User: How does my starting antibody Fv sit on its target, a cupin domain-containing protein from Actinomycetes?

Starting design: VH: QVQLVQSGAEVKKPGASVKVSCKAFGNGLEYINIHWVRQAPGQGLEWVGWISLSSGETNYAQKFQGRVTMTRDTSISTAYMELSRLRSDDTAVYYCARQIDSDGDLDIWGQGTMVTVSS VL: DIQMTQSPSSVSASVGDRVTIACRASESIDDNLNWYQQRPGKAPQLLIYAADHLESGVPSRFSGSGSGTDFTLTINSLQPEDFATYYCQQLDKDSSTFGGGTKLEIK

Target: MTVTPIDLFSCSLHLHRGGEIQAGPRALDPERDGWRLTAFHAKTDADVHADHWEVHPEAEEVVSCLIGMIRLYLRPEEPGQREEEIRLTAGTAAIVPRGRWHRLELDTPSNVLAVTLPRGSRLEKRTVSRPRGPVPGRAGPGR

Here is the predicted structure of the unmutated complex.
């Protein structure tokens, strides 16, 4: 019956279908079913895993910026296409499509709030290829 | 940023057990395996095993099977490695290291915990 | 278990030199090979993953190559901070093995 404040930066909120809401640890198994609301303060790109793509295969995701400014990138679906950038200023959000690989970068320290269905979610390193050294014997013949 | 902070140095007698902790900080902790890697003085790195921080699934190196137990407490984002029946050649620095479970590498390491086994 | 053999066990070099370190697996590990740098008294740090991919923040003078069983780490134009011990590692979901290490010393 007593309503007490929850430190939103220290836990995730589980949103149950019957209308119950439970605070829980952030390291909960993503294979558990159920929507989660997670908020965090991000000071650097590492705080948002900017070097990894993330995907949520079972639902759309809300990604919002409450304070600061963030950049949301969608991974190209075709070779040769650029990453699509969506800039989120304070008070704005994006709805990430189901199954779209995405990542975040910061313009400034920001408070981020996400609503996620985490079952089947994965991270994948973003590789930025650099040229290998010249191949010996291939300087050559023309064209 | 994700950090791994380990418990302090331990001095143990042969036959005892030791339990080392590794607390993870940052976001994305539901995707993490914590590996344990030890290094005896003047020696190379030796893999001990890993535990999933979220599910508690474990995998141990054959050499340590039967002597090592890895556990975790999700409420405080902490992994533990317990090594039993200690002997002097277990003297080493014990590191924890993060693997994002879809990656094939250990990209963030704890500071190490010195465990000394001496009579 | 997969055995990982590093060579040489130590190497002396001068600032500005190019150094190559080899790692051999006892069976094919495709490109599941990582390189770590360990400075004295510090934890290892990831340099190269998937045989030839540079970890974020690692200087471009480091490069990796190889696949299957034979791998190399190359350091071009050595800097004073590069004098450390280097380890290769095979890692898959079932197990991991590190090489014996290569100590890079100032000449």
């Amino acid at each position: 019956m007593t309503v007490t404040p929850i430190d939103l930066f220290s836990c995730s909120l589980h949103l149950h279908r019957g209308g119950e809401i439970q605070a829980g640890p952030r390291a909960l198994d993503p294979e558990r079913d159920g929507w989660r609301l997670t908020a965090f303060h991000a000071k650097t790109d590492a705080d948002v895993h900017a070097d990894h793509w993330e995907v949520h295969p079972e639902a759309e995701e809300v990604v919002s910026c409450l304070i600061g400014m963030i950049r949301l990138y969608l991974r190209p679906e075709e070779p040769g296409q650029r990453e699509e950038e969506i800039r989120l200023t304070a008070g704005t959000a994006a709805i990430v499509p189901r199954g779209r690989w995405h990542r975040l970068e910061l313009d400034t320290p920001s408070n981020v709030l996400a609503v996620t269905l985490p079952r089947g979610s994965r991270l994948e390193k973003r590789t930025v290829s650099r040229p290998r050294g010249p191949v010996p014997g291939r300087a050559g013949p023309g064209r | 940023q994700v950090q791994l902070v380990q418990s302090g140095a331990e001095v143990k007698k042969p036959g005892a057990s030791v339990k080392v902790s590794c607390k993870a900080f940052g976001n994305g902790l539901e995707y993490i395996n914590i590996h344990w890697v030890r290094q005896a003085p003047g020696q190379g790195l030796e893999w001990v095993g890993w535990i999933s921080l979220s599910s508690g699934e474990t995998n141990y190196a054959q050499k340590f099977q039967g002597r090592v137990t890895m556990t975790r407490d999700t409420s405080i984002s902490t992994a533990y490695m317990e090594l039993s029946r200690l002997r002097s050649d277990d003297t080493a620095v014990y590191y924890c290291a993060r693997q994002i479970d879809s990656d094939g590498d250990l990209d963030i390491w704890g500071q190490g915990t010195m465990v000394t086994v001496s009579s | 278990d997969i055995q990982m053999t590093q060579s040489p066990s130590s190497v002396s070099a001068s600032v500005g030199d190019r150094v190559t370190i080899a790692c051999r697996a006892s069976e094919s590990i495709d490109d599941n090979l990582n390189w770590y740098q360990q400075r004295p008294g510090k934890a290892p740090q990831l340099l190269i993953y998937a045989a030839d991919h540079l970890e974020s923040g690692v200087p471009s003078r480091f490069s990796g190559s190889g696949s299957g069983t034979d791998f190399t780490l190359t350091i071009n134009s050595l800097q004073p901070e590069d004098f450390a011990t280097y380890y290769c590692q095979q890692l898959d979901k079932d197990s991991s093995t590190f090489g014996g290490g290569t100590k890079l010393e100032i000449k």

Advisor: Every structure and binding outcome here is computed rather than measured. H: and L: mark the antibody's heavy and light chains, each numbered sequentially; unprefixed residues are the target's.

In CDR-H1, H:Asn27 rests on Phe40, while H:Tyr31 lies along Ser121, Arg122 and Leu123. CDR-H3 covers His52 and Leu123, and H:Asp105 and L:Glu55 form salt bridges with Lys125.

User: What happens on changing H: tyrosine 31 to glycine?

Advisor: Predicted affinity falls sharply. Glycine removes the ring lying along Ser121 to Leu123 and the hydrogen bond to Glu54. No reliable binding mode emerges, suggesting that this side chain anchors the interface.

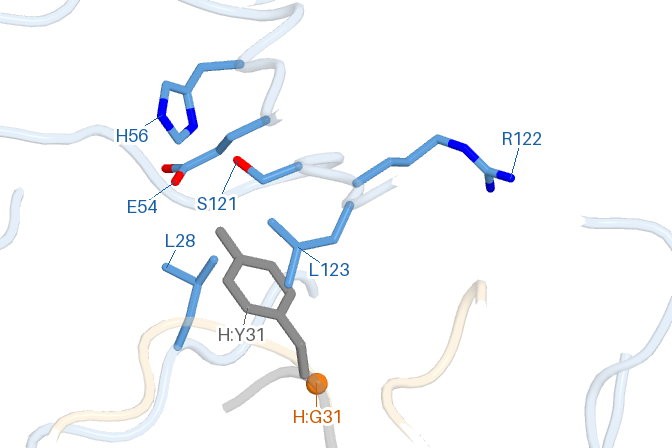
H: tyrosine 31 to glycine, with the old side chain gray, the new residue orange, and target residues including Glu54 and Leu123 blue. Dashes in these pictures mark polar contacts in a single prediction; only those that persist from model to model count as bonds in the text.

User: And H: serine 54 to threonine?

Advisor: The calculation strongly disfavors it. This CDR-H2 serine sits against Asp29, and the mutant cannot be placed confidently. There may be little room for branching near the backbone.

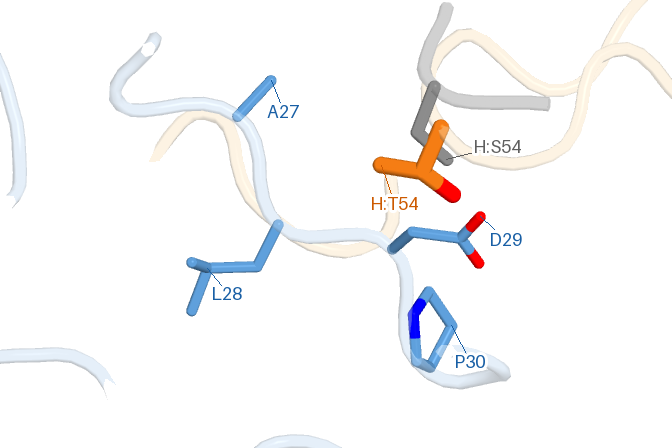
H: serine 54 to threonine, with target Ala27 through Pro30.

User: What about H: aspartate 103 to leucine?

Advisor: Predicted affinity is about the same, so aspartate stays. Leucine loses the His52 hydrogen bond but touches Lys125 and Val128. The antibody shifts and H:Asp101 bonds to His52 instead, perhaps compensating.

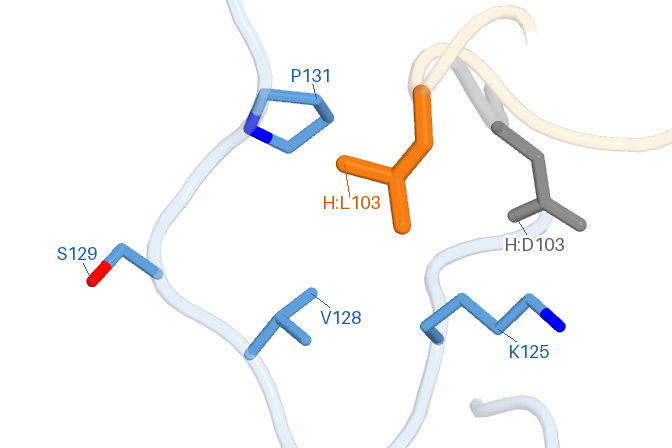
H: aspartate 103 to leucine near target Lys125 and Val128, with the old binder overlaid on the new pose.

User: H: asparagine 27 to phenylalanine?

Advisor: There is little predicted change, and it is not kept. Contacts with Phe40, Asp47 and His49 give way to packing against Ala46. In the shifted pose, the backbones of H:Gly28 and H:Glu30 bond to His49, possibly offsetting the losses.

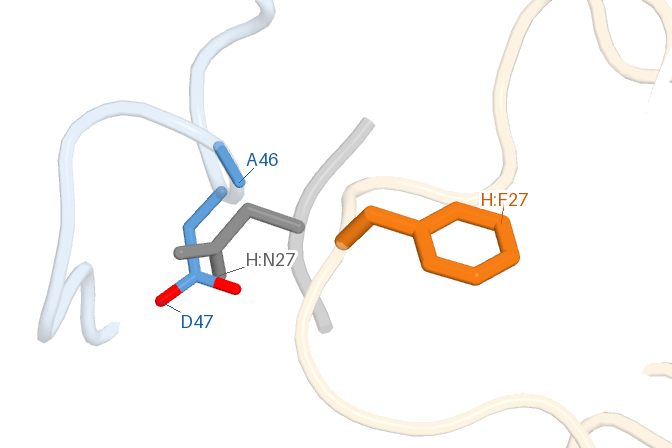
H: asparagine 27 to phenylalanine near target Ala46 and Asp47, with the old binder overlaid on the new pose.

User: Suppose we pair H: tyrosine 31 to histidine with L: tyrosine 49 to arginine?

Advisor: This mutant is predicted to bind more weakly. Histidine loses Glu54 and Arg122, while arginine loses Thr127 and brings positive charge beside Lys125, whose salt bridge with H:Asp105 disappears. Either substitution could be responsible.

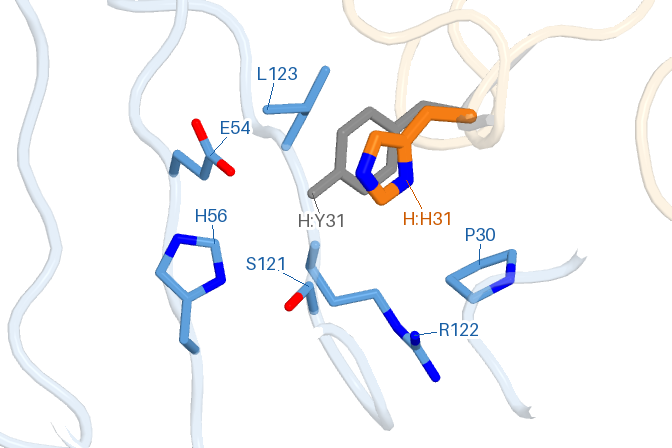
H: tyrosine 31 to histidine, with target Glu54 and Ser121 through Leu123.

User: How about H: asparagine 27 to histidine?

Advisor: Predicted affinity rises, making this the current lead. Histidine keeps the Phe40 contact and the backbone hydrogen bond to His49, but drops the bond to Asp47. Its ring may suit Phe40 better in the adjusted pose.

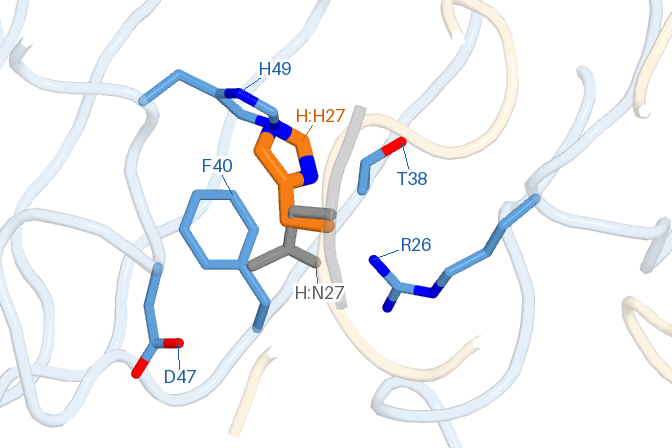
H: asparagine 27 to histidine, with target Phe40, Asp47 and His49.

User: From there, H: tyrosine 31 to isoleucine with H: serine 102 to tyrosine?

Advisor: Predicted affinity is far lower. Originally, H:Tyr31 bonds to Glu54 and H:Ser102 to the Leu123 backbone; the mutant has no dependable pose. Losing the flat ring or crowding the serine's site could each explain that.

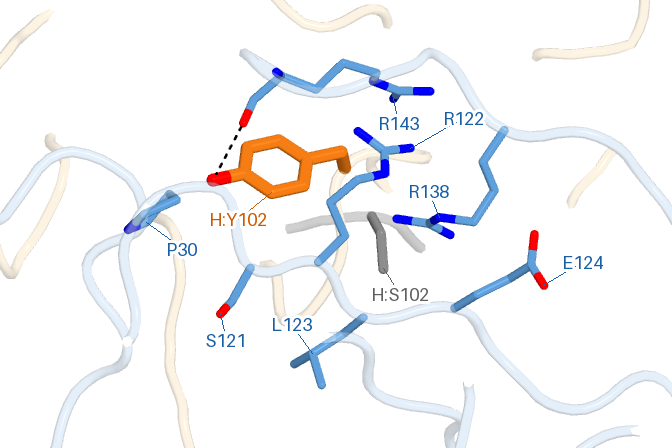
H: serine 102 to tyrosine, with target Arg122, Leu123 and Glu124.

User: H: serine 54 to arginine, plus H: aspartate 103 to arginine?

Advisor: The pair is heavily disfavored by the calculation, which finds no convincing arrangement. One arginine replaces a small residue skimming Ala27 to Pro30; the other reverses a charge beside His52 and Lys125. Crowding and repulsion are both plausible.

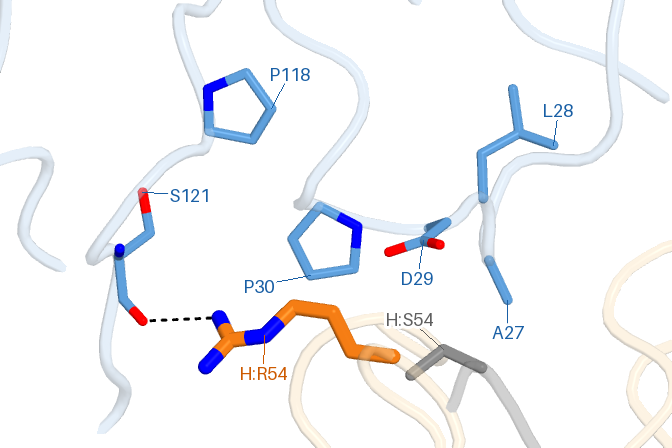
H: serine 54 to arginine, with target Ala27 through Pro30.

User: What of H: glycine 104 to proline with L: lysine 93 to aspartate?

Advisor: This mutant is predicted to bind more tightly and becomes the current lead. Neither old residue has a steady contact, and the new ones only graze Lys125 and Gly142, respectively. However, the pose shifts, and L:Tyr49 and L:His53 gain hydrogen bonds to Thr127. Proline may stiffen CDR-H3, or aspartate may suit the target's arginine-rich tail; their contributions are not separated.

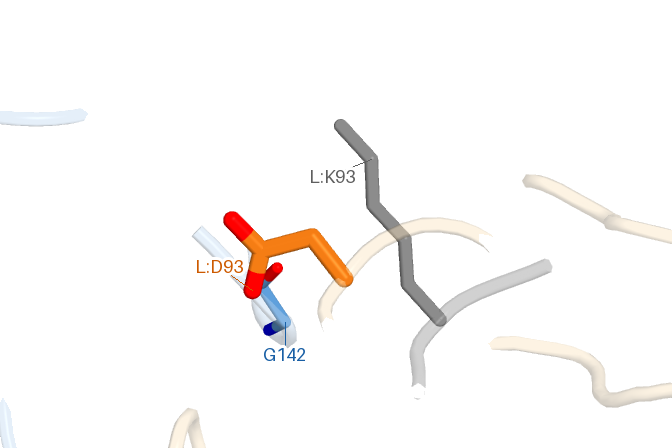
L: lysine 93 to aspartate, with target Gly142.

User: And H: serine 54 to asparagine?

Advisor: Predicted affinity hardly moves, so serine stays. Packing against Asp29 gives way to glancing contacts along the same loop, suggesting that this packing is dispensable.

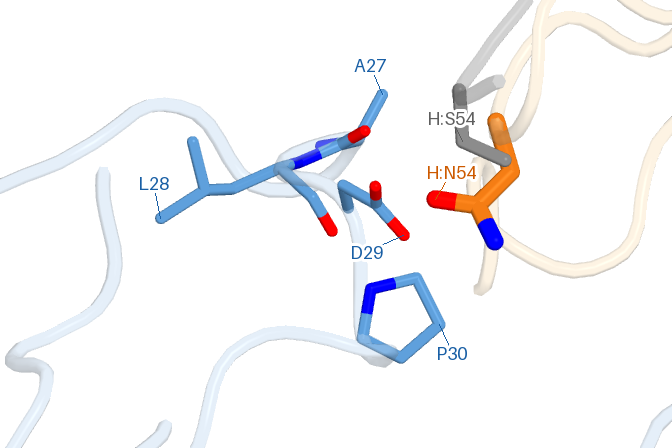
H: serine 54 to asparagine, with target Ala27 through Pro30.

User: H: tyrosine 31 to phenylalanine?

Advisor: The calculation favors it, and it becomes the current lead. The ring still lies along Ser121, Arg122 and Leu123, without the Glu54 hydrogen bond. Packing apparently matters most; the hydroxyl may not repay the cost of shedding its water.

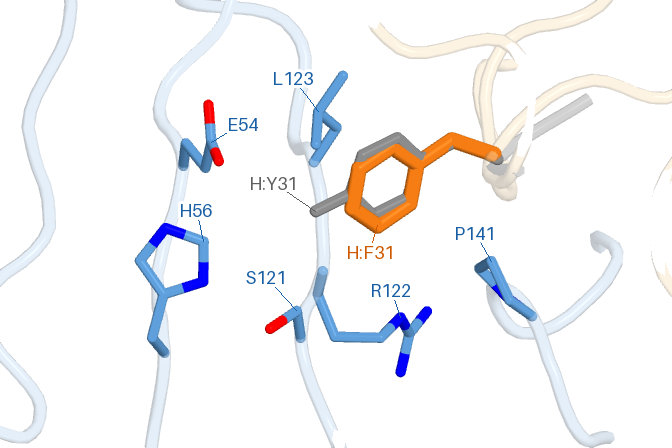
H: tyrosine 31 to phenylalanine, with target Glu54 and Ser121 through Leu123.

User: What if H: serine 54 to asparagine accompanies H: aspartate 101 to valine?

Advisor: Predicted affinity falls. In the current lead, H:Asp101 forms a salt bridge with Arg122 and bonds to the Leu123 backbone, whereas valine merely brushes Leu123. Since the asparagine alone is about neutral in the previous lead, valine is the likelier cause.

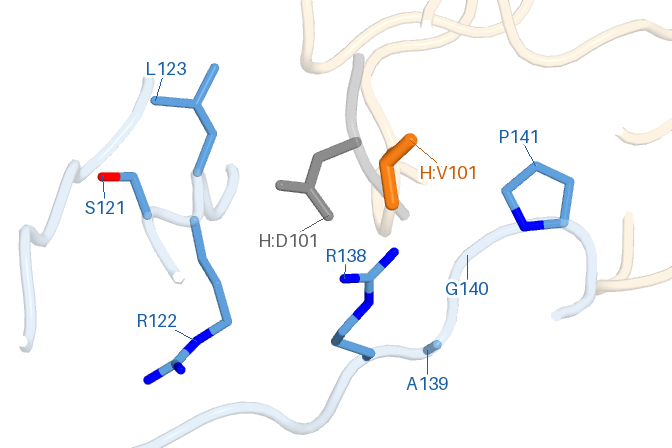
H: aspartate 101 to valine, with target Arg122 and Leu123.

User: H: histidine 27 to tyrosine, together with H: glutamine 99 to arginine?

Advisor: Weaker binding is predicted. Tyrosine retains histidine's contacts and adds packing against His49, while neither H:Gln99 nor H:Arg99 steadily touches the target. The contacts do not explain this decline.

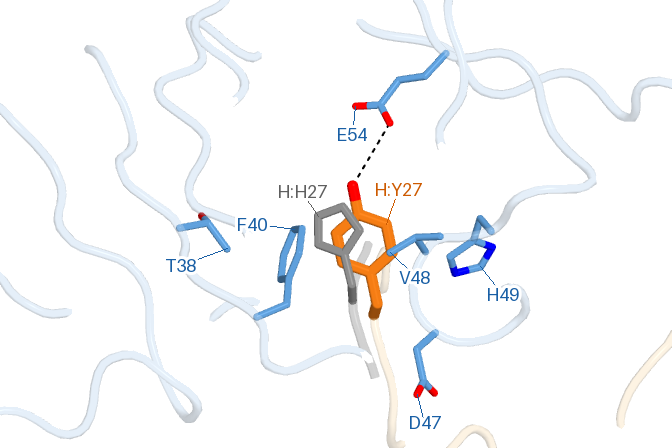
H: histidine 27 to tyrosine, with target Phe40 and His49.

User: How does L: tyrosine 49 to arginine fare with L: aspartate 93 to tyrosine?

Advisor: Predicted affinity drops steeply. L:Tyr93 keeps the Gly137 contact and adds Arg138 and Arg143, but L:Arg49 puts a like charge beside Lys125, and the L:Glu55 salt bridge is lost. Both mutants carrying this arginine lose a bridge to Lys125, which suggests repulsion, though neither isolates it.

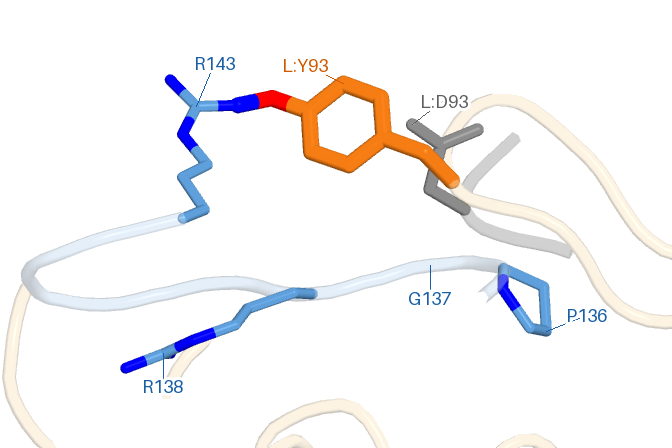
L: aspartate 93 to tyrosine, with target Gly137, Arg138 and Arg143.

User: And H: phenylalanine 31 to arginine?

Advisor: It is predicted to bind far more weakly. Arginine leaves the Ser121 to Leu123 patch for Pro30, and H:His27 loses Phe40 as the antibody shifts. Lost ring packing and repulsion from nearby Arg122 probably both contribute.

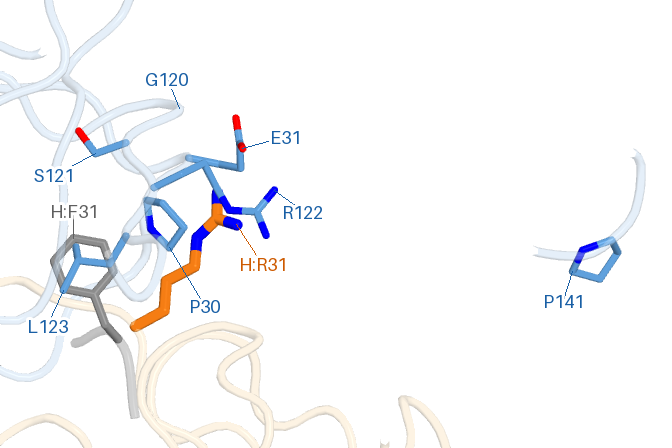
H: phenylalanine 31 to arginine, with target Pro30 and Arg122.

User: H: proline 104 to lysine?

Advisor: The calculation disfavors it. Neither residue holds a target contact, but the pose moves and H:Asp101 loses its links to Arg122 and the Leu123 backbone. Proline may therefore help indirectly, by shaping the loop.

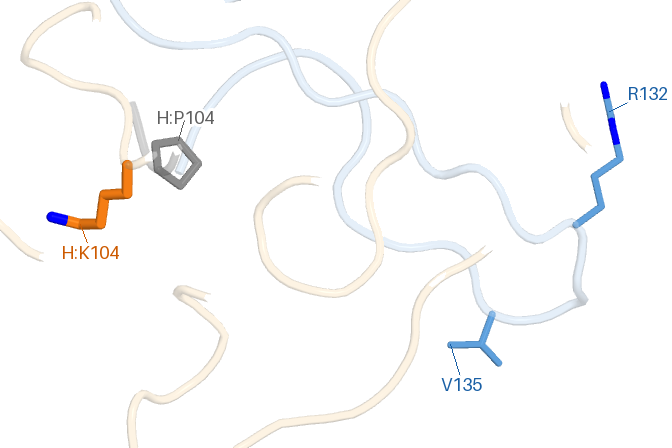
H: proline 104 to lysine, with target Arg132 and Val135.

User: What about H: histidine 27 to tyrosine with H: aspartate 101 to threonine?

Advisor: Predicted affinity is lower. Tyrosine again adds His49 packing, while threonine gives up the Arg122 salt bridge and Leu123 hydrogen bond. The lost acid is a plausible cause, but both mutants with this tyrosine also decline, so blame remains uncertain.

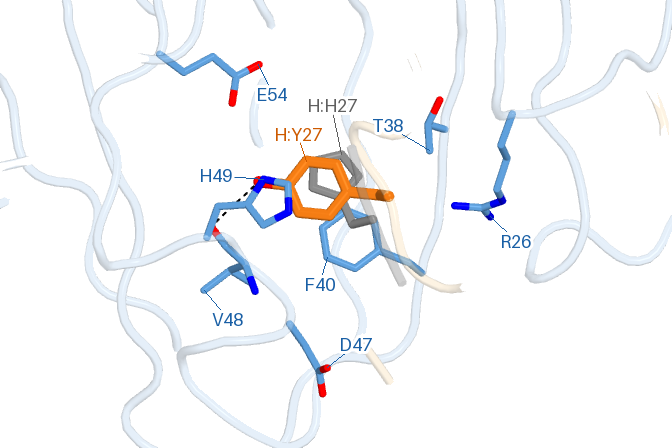
H: histidine 27 to tyrosine, with target Arg26, Phe40 and His49.

User: Which design comes out best overall?

Advisor: The current lead, carrying H:His27, H:Phe31, H:Pro104 and L:Asp93. It is predicted to bind far more tightly than the start, with moderate confidence in the modelled interface.

Its sequence: VH: QVQLVQSGAEVKKPGASVKVSCKAFGHGLEFINIHWVRQAPGQGLEWVGWISLSSGETNYAQKFQGRVTMTRDTSISTAYMELSRLRSDDTAVYYCARQIDSDPDLDIWGQGTMVTVSS VL: DIQMTQSPSSVSASVGDRVTIACRASESIDDNLNWYQQRPGKAPQLLIYAADHLESGVPSRFSGSGSGTDFTLTINSLQPEDFATYYCQQLDDDSSTFGGGTKLEIK

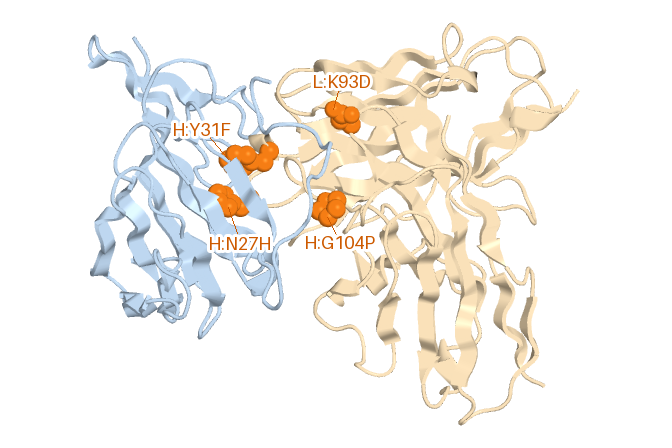
The whole final complex, with the target pale blue, the binder pale orange, and side chains differing from the start as orange spheres.

User: So what does this target want from a binder?

Advisor: The predictions favor phenylalanine at H:31 against Ser121 to Leu123, and histidine at H:27 against Phe40. Acids meet the target's basic residues: H:Asp101 pairs with Arg122, and H:Asp105 and L:Glu55 with Lys125. H:Ile100 supplies hydrophobic contact with His52 and Leu123, while H:Pro104 appears to support the loop.

They disfavor glycine or arginine at H:31, threonine at H:54 and lysine at H:104. Less certainly, because the evidence comes from paired substitutions, they also argue against removing the acid at H:101 or placing positive charge beside Lys125.